# A minibinder against a beta-lactamase

The target was a beta-lactamase from Alphaproteobacteria.

Target sequence: MAYRRLTITAVWVLACVGPGQPGWAYAASADIQEADEAEADPSDPAPITLEDMQQGCDDGVAIDCLTLGHMYRDGNGVAQDAASAIAMYRTACDISKSDDEFGSYACHFAAAAYESGEGLPQDLTRALQLYEKSCKAGNDDSCSQARVVRLAISKS

Starting binder sequence: QPGLSEGELELMLAILKYLERRARKSPEAEELYEEAKKAYAEAEERASEFSPEETAAQRERFLQIFYKFRRLQ

Predicted complex (target, then binder):
């Protein structure tokens, strides 16, 4: 598995030996971290937690909101919750810029929820607005779906 | 149901498209794009076989590729 080989090299072994004198001394000598020029980040990134993604979403990082939206929709890592998924998609869509792939996807999924009425009351006018925003950002599926929804509105 | 969900594949595809549009800025950026492309193909082929732990790890891998790519920009 991918994780096994990682731990071998990074353990370091040394640095975490604790007090035997060299343990912290190796860490302190930083000579081993002398690759400070090549690898500005000397350690593998810590695992991304649900709380980290929520914080990133709160800070306006659209991909973190989109990721949470999918997790809530599918029940992956959290209990399935359609209302929470839609809230995350709307947030990502609202903070996205016109050329942002993650916001374009998020606007599409929020629109789909309004179109279907899954997790909230159906609202075809709002679905259309969101599909058009996603289409303008480059999502061709949203462009096609906007045409479908516009026709549906005209028949009501 | 175990396996890599449709949402996880959609996220990976979004990341892959993001990298594709921007990867030609450096050899390191292009390498990350190729890594993501290979990982996506493997994930799509084996999606139904992933355990919950493998799904979480794959999500993590793609997010880390994205964050590393952004640091190169």
């Amino acid at each position: 598995m991918a994780y096994r080989r990682l731990t071998i090299t990074a353990v370091w072994v040394l640095a975490c030996v604790g007090p035997g004198q060299p343990g912290w001394a190796y860490a302190a000598s930083a000579d081993i971290q002398e690759a400070d020029e090549a690898e500005a980040d000397p350690s593998d990134p810590a695992p991304i937690t649900l709380e980290d993604m929520q914080q990133g979403c709160d800070d306006g990082v659209a991909i973190d909101c989109l990721t949470l939206g999918h997790m809530y929709r599918d029940g992956n890592g959290v209990a399935q919750d359609a209302a929470s998924a839609i809230a995350m998609y709307r947030t990502a869509c609202d903070i996205s810029k016109s050329d942002d792939e993650f916001g374009s996807y998020a606007c599409h999924f929020a629109a789909a929820a309004y179109e279907s009425g899954e997790g909230l009351p159906q609202d075809l006018t709002r679905a259309l607005q969101l599909y058009e925003k996603s289409c303008k950002a480059g999502n061709d599926d949203s462009c096609s779906q906007a045409r479908v929804v516009r026709l549906a509105i005209s028949k009501s | 149901q175990p396996g890599l969900s449709e949402g996880e594949l959609e996220l990976m595809l979004a990341i892959l498209k993001y990298l594709e549009r921007r990867a030609r800025k450096s050899p390191e950026a292009e390498e990350l794009y190729e890594e993501a492309k290979k990982a996506y193909a493997e994930a799509e082929e084996r999606a139904s076989e992933f355990s919950p732990e493998e799904t979480a790890a794959q999500r993590e891998r793609f997010l880390q590729i994205f964050y590393k790519f952004r640091r190169l920009q």

All structures and binding effects here are computed estimates, and none has been tested by experiment.

## The target surface around Asp64 and Arg73

Consider the binder's tyrosine 67 to methionine, which was predicted to leave binding about the same. On the third helix, Tyr67 had packed against the target's Ile48 and hydrogen-bonded to Asp64. Methionine gave up that bond but reached Pro45 and Pro47 as the binder shifted, perhaps a fair trade. The starting sequence remained the working design.

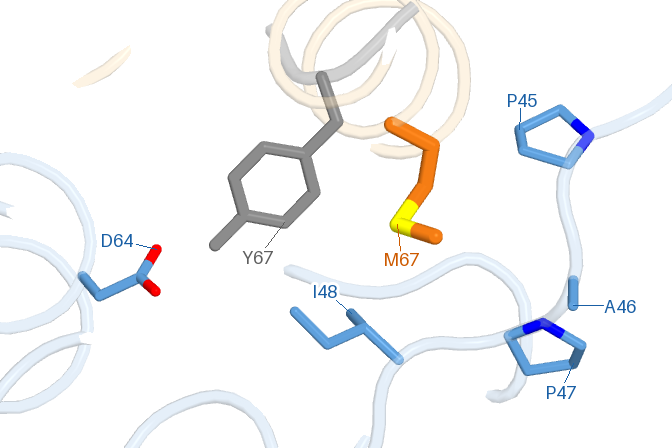
Tyrosine 67 to methionine near target Pro45, Ile48 and Asp64, with the old side chain gray, the new one orange and target residues blue. Only one of the repeated predictions is pictured each time, with dashes for its possible hydrogen bonds; the text counts only contacts that most of the models share.

When the binder took on glutamate 8 to leucine and alanine 57 to proline, its predicted engagement was impaired. Leu8, on the first helix, settled against the target's His70, but position 57 lost the target's Tyr3, and the binder's Ser5 let go of Asp74. Proline within a helix removes a backbone hydrogen bond, which may have unsettled the third helix. Neither substitution was kept.

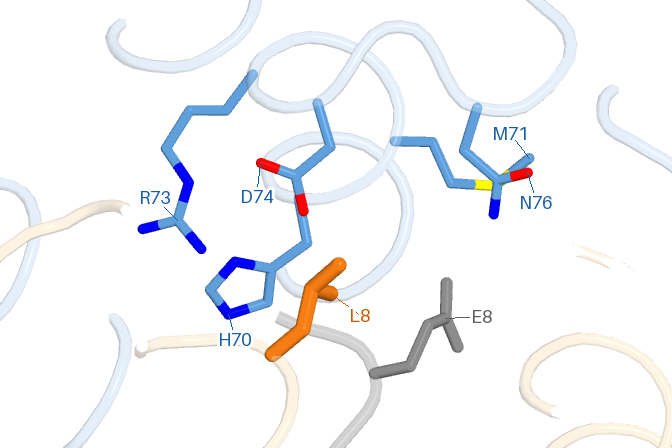
Glutamate 8 to leucine near target His70, Met71 and Asp74.

Given glutamate 10 to lysine and leucine 13 to tyrosine, the model expected diminished binding, and the variant was dropped. Glu10 had formed a salt bridge with the target's Arg73, while Leu13 only grazed Tyr105. A positive lysine might repel that arginine, but no reliable pose emerged to support the idea.

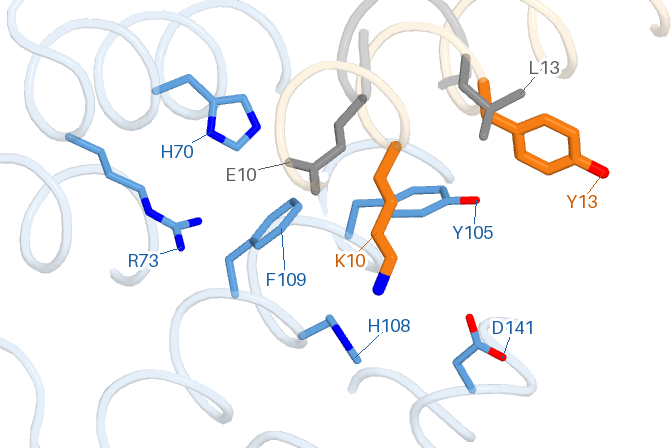
Glutamate 10 to lysine and leucine 13 to tyrosine near target Arg73, Tyr105 and Phe109.

## The target loop from Pro45 to Ile48

Now consider glutamate 60 to glutamine, which improved predicted binding and entered the working design. Both side chains, on the third helix, lay against the target's Pro47 and Ile48 and hydrogen-bonded to the Ile48 backbone, so the contacts alone did not explain the gain. Plausibly, a neutral amide was easier than a charge to bury against this nonpolar loop.

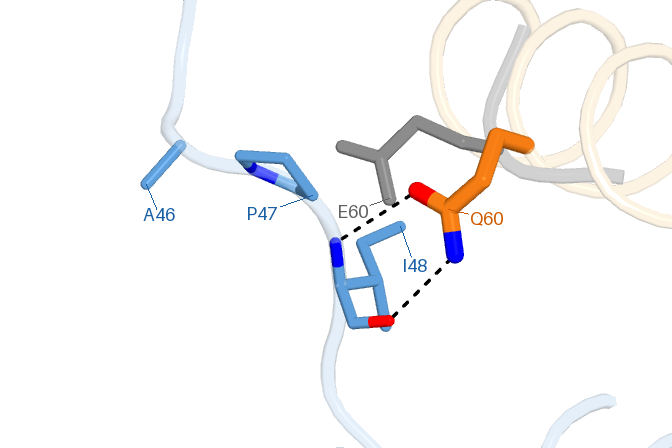
Glutamate 60 to glutamine beside target Ala46, Pro47 and Ile48.

With alanine 14 to leucine and glutamine 64 to histidine, modeled engagement was enhanced, and both were carried forward. The pose shifted, but the partners stayed the same. Leu14 offered the target's Phe102 and Tyr105 more nonpolar surface, while His64 preserved the packing on Pro45 and Ile48 and the hydrogen bond to the Ala46 backbone. A snugger fit at either site could have been responsible.

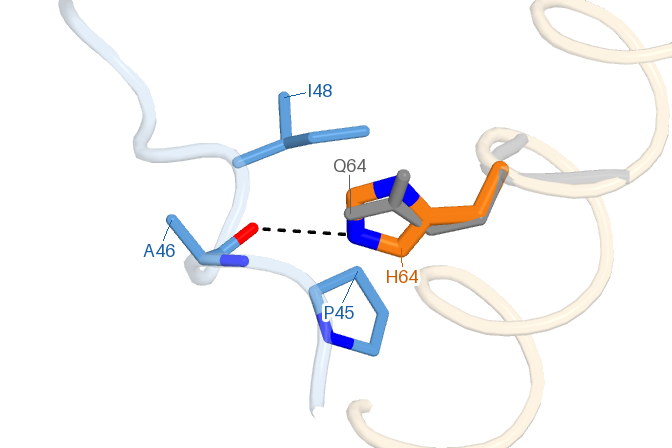
Glutamine 64 to histidine beside target Pro45, Ala46 and Ile48, with the old binder laid onto the new pose.

Given arginine 46 to methionine and leucine 63 to phenylalanine, expected binding fell sharply, and both were discarded. Position 46, on the second helix, had no stable target contact in either form. Leu63 had nestled against the target's Ile48 and Ile63, whereas phenylalanine held neither and the binder moved. The ring may have been too bulky, although Met46 could also have contributed.

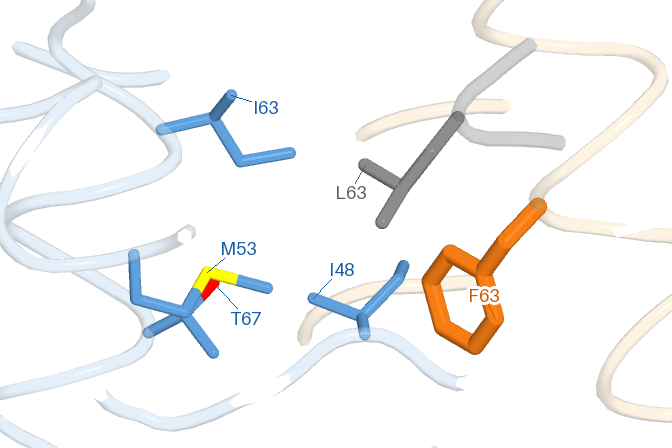
Leucine 63 to phenylalanine near target Ile48, Met53 and Ile63.

## The edge at Glu101

Next consider arginine 21 to alanine with glutamate 45 to leucine, which greatly worsened predicted binding and went no further. Arg21, on the first helix, had made a salt bridge with the target's Glu101, while Glu45, on the second, had no lasting target contact. The variant could not be placed with confidence, leaving the cause unresolved.

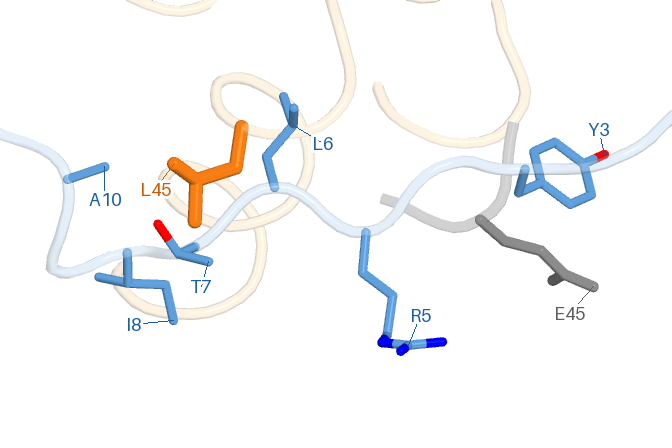
Glutamate 45 to leucine near target Tyr3, Arg5 and Leu6, with the variant laid onto the earlier design's pose.

When the binder took on arginine 21 to histidine and arginine 46 to methionine, computed engagement was severely impaired, and this pair was also dropped. His21 only brushed the target's Glu101, and the pose shifted. But Met46 had now appeared in two much weaker variants, so a disturbance within the binder itself was a reasonable suspect.

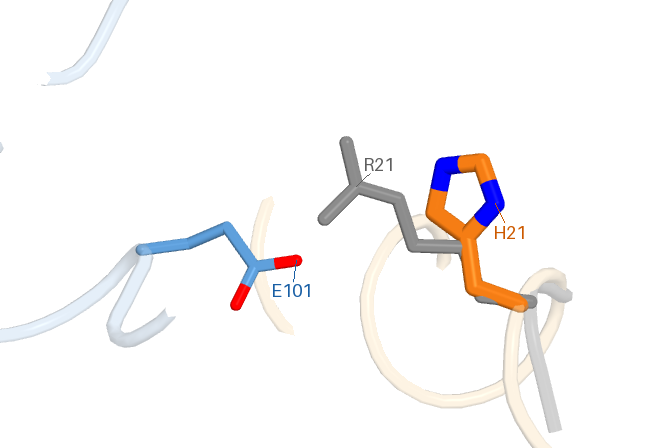
Arginine 21 to histidine near target Glu101, with the old binder laid onto the new pose.

## The face around His70

Given glycine 7 to proline and glutamine 58 to alanine, the model expected improved binding, and both joined the working design. Gly7 had barely reached the target. In a shifted pose, Pro7 packed on the target's His70 and Phe109 and made a backbone hydrogen bond to His70. Proline often suits the start of a helix and may have stiffened this one. Position 58 stayed out of contact, though its share was not isolated.

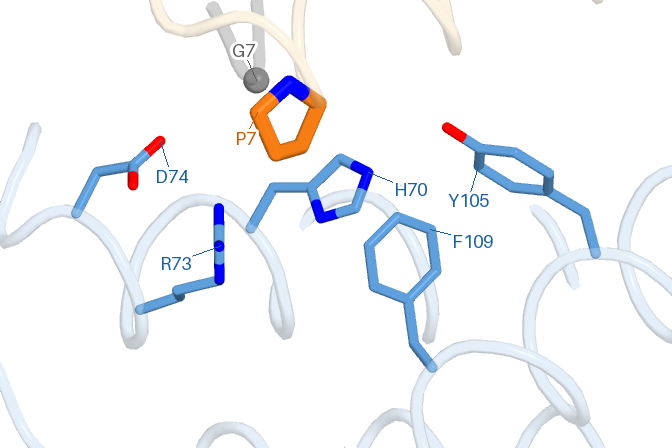
Glycine 7 to proline near target His70, Arg73 and Phe109.

Consider then glutamate 8 to methionine with tyrosine 33 to leucine, which strengthened predicted binding; both were retained. The previous shift had left Glu8 near the target's Asp74, negative beside negative. Methionine kept the packing on His70 without that charge, a plausible source of the gain. Position 33, on the second helix, made no steady contact, while the binder's Pro52 gained a backbone hydrogen bond to the target's Asn76.

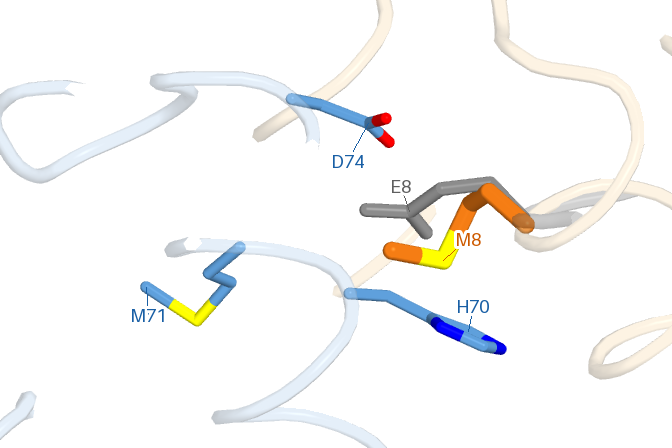
Glutamate 8 to methionine near target His70, Met71 and Asp74.

With leucine 11 to glutamine and glutamine 60 to valine, modeled engagement was greatly impaired, and the working design stood. Leu11 had sat among the target's Leu66, Thr67, His70 and Phe102, a largely nonpolar setting likely to disfavor an amide. Valine, meanwhile, could not supply Gln60's side-chain hydrogen bond. With no trustworthy pose, either explanation remained possible.

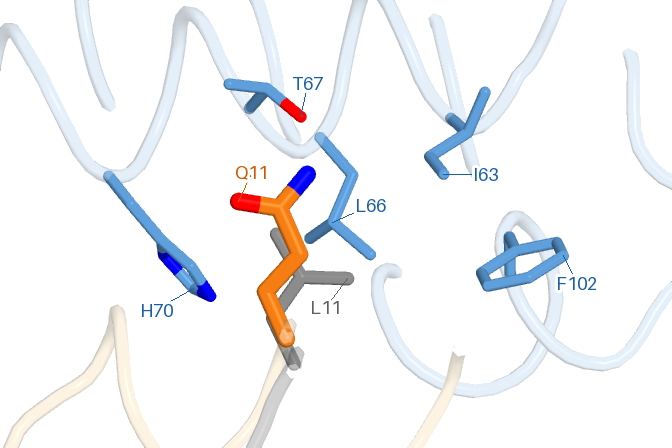
Leucine 11 to glutamine near target Leu66, Thr67, His70 and Phe102, with the variant laid onto the earlier design's pose.

## The Phe102 patch and its borders

Given tyrosine 18 to phenylalanine and phenylalanine 66 to tyrosine, expected binding was essentially unaltered, and neither was adopted. Both rings still packed on the target's Phe102, and position 66 also kept the target's Ile63. The rings apparently mattered more than the hydroxyl groups.

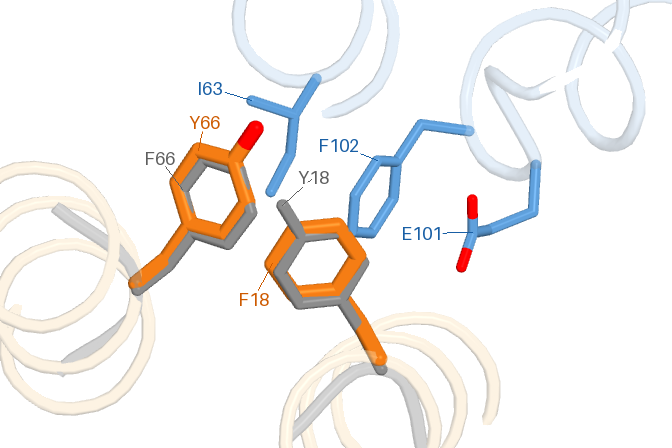
Tyrosine 18 to phenylalanine and phenylalanine 66 to tyrosine near target Ile63, Glu101 and Phe102.

Consider leucine 11 to glutamate with alanine 56 to tyrosine, which weakened predicted binding drastically and was set aside. Glu11 hydrogen-bonded to the target's Thr67 and kept His70, but lost Leu66 and Phe102. Tyr56 reached the target's Val13, and in the shifted pose Pro7 lost its hydrogen bond. Both polar replacements of Leu11 had now accompanied large predicted losses, suggesting a need for hydrophobic packing, though neither was tried alone.

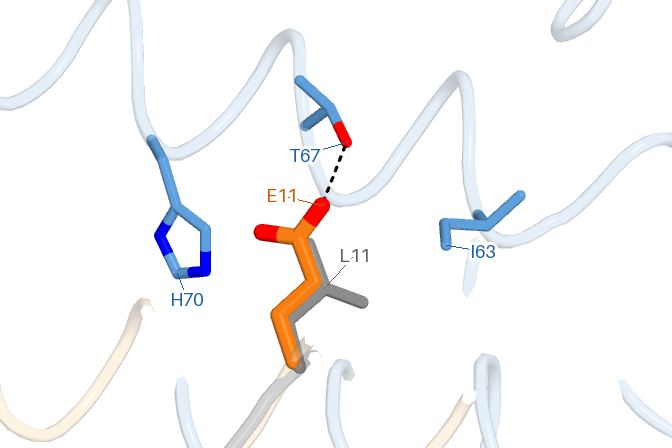
Leucine 11 to glutamate near target Ile63, Thr67 and His70, with the old binder laid onto the new pose.

When the binder took on glutamate 10 to glutamine and isoleucine 15 to valine, its predicted engagement was preserved, and the working design stayed as it was. By now Glu10 was hydrogen-bonding to the target's Tyr105, and glutamine did the same while adding some packing. The shorter Val15 kept Phe102 but lost Ile63. These small changes may have offset each other.

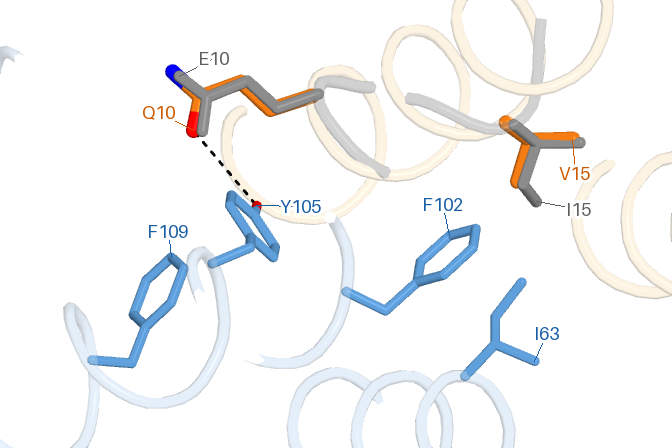
Glutamate 10 to glutamine and isoleucine 15 to valine near target Ile63, Phe102 and Tyr105.

Given arginine 22 to lysine and arginine 59 to tryptophan, the model expected greatly diminished binding, and both were rejected. Lys22 did not maintain the salt bridge to the target's Glu101. On the third helix, Arg59 had stretched along the target's Thr67 and Met71 and hydrogen-bonded to Asn76, whereas tryptophan merely grazed Asn76. Pro7 and Leu11 also lost packing, so the rigid ring may have kept the binder from seating properly.

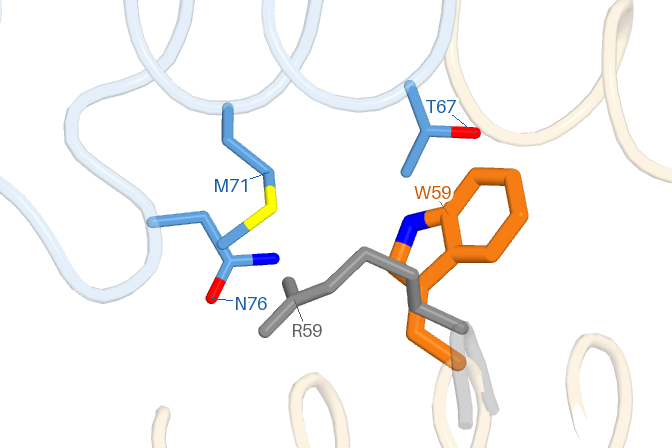
Arginine 59 to tryptophan near target Thr67, Met71 and Asn76.

Now consider arginine 21 to glycine, which left predicted binding about the same and was not carried forward. The salt bridge to the target's Glu101 disappeared at little apparent cost, perhaps because the binder's Arg22 also paired with that residue. This cast suspicion on Leu45 and Met46 in the earlier position 21 variants, although the working design had changed since then.

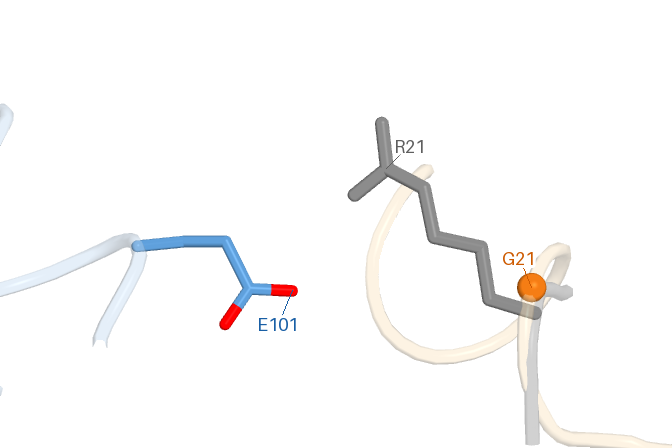
Arginine 21 to glycine near target Glu101.

With leucine 63 to aspartate and tyrosine 67 to histidine, computed engagement was badly impaired, and neither was kept. The binder adopted a different pose. Its Asp63 touched the target's Pro45 and Ile48 but lost Ile63, and His67 bonded to the Ala46 backbone instead of the target's Asp64. Since position 67 had tolerated methionine, a charge between the target's isoleucines seemed the likelier cause.

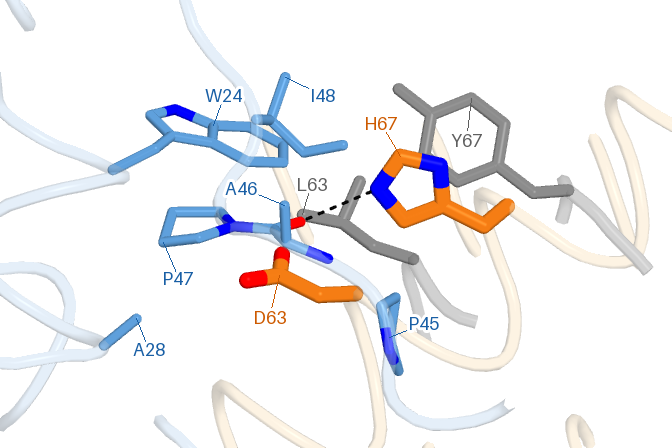
Leucine 63 to aspartate and tyrosine 67 to histidine near target Pro45, Ala46 and Ile48, with the old binder laid onto the new pose.

## The whole interface

The best design overall carried Pro7, Met8, Leu14, Leu33, Ala58, Gln60 and His64. It was predicted to bind far better than the starting design, with a confidently modeled interface.

Final binder sequence: QPGLSEPMLELMLLILKYLERRARKSPEAEELLEEAKKAYAEAEERASEFSPEETAAARQRFLHIFYKFRRLQ

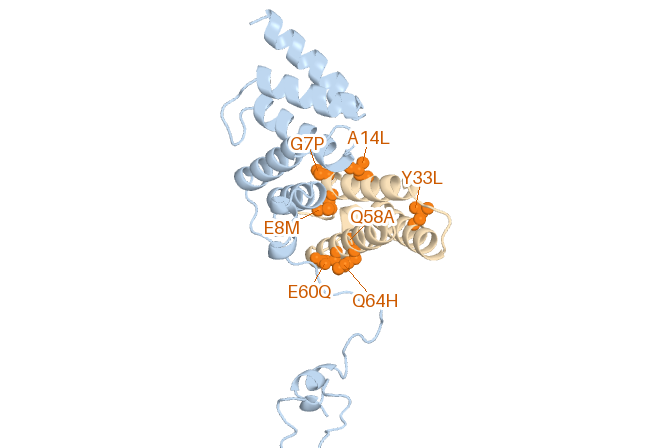
The final complex, with the target pale blue, the binder pale orange and the side chains that differ from the start as orange spheres.

The predictions favored a hydrophobic center: leucines at binder positions 11, 14 and 63, a branched nonpolar residue at 15 and aromatic rings at 18 and 66, together covering the target's Ile48, Ile63, Leu66, Phe102 and Tyr105. Near the target's His70 and Asp74, they favored proline at 7 and an uncharged methionine at 8. The target's Pro45 to Ile48 loop suited neutral hydrogen-bond donors, Gln60 and His64, that could also pack against it.

Around that center, the favored design kept the binder's long, flexible Arg59 reaching the target's Asn76, and Arg22 paired with Glu101. Position 10 accepted glutamate or glutamine, 67 accepted tyrosine or methionine, and Arg21 appeared dispensable.

The predictions argued against polar residues at 11, a charge or large ring at 63, tryptophan at 59, lysine at 10, proline at 57 and nonpolar replacements at 45 and 46. Each of those warnings came from paired substitutions, so each remained an inference.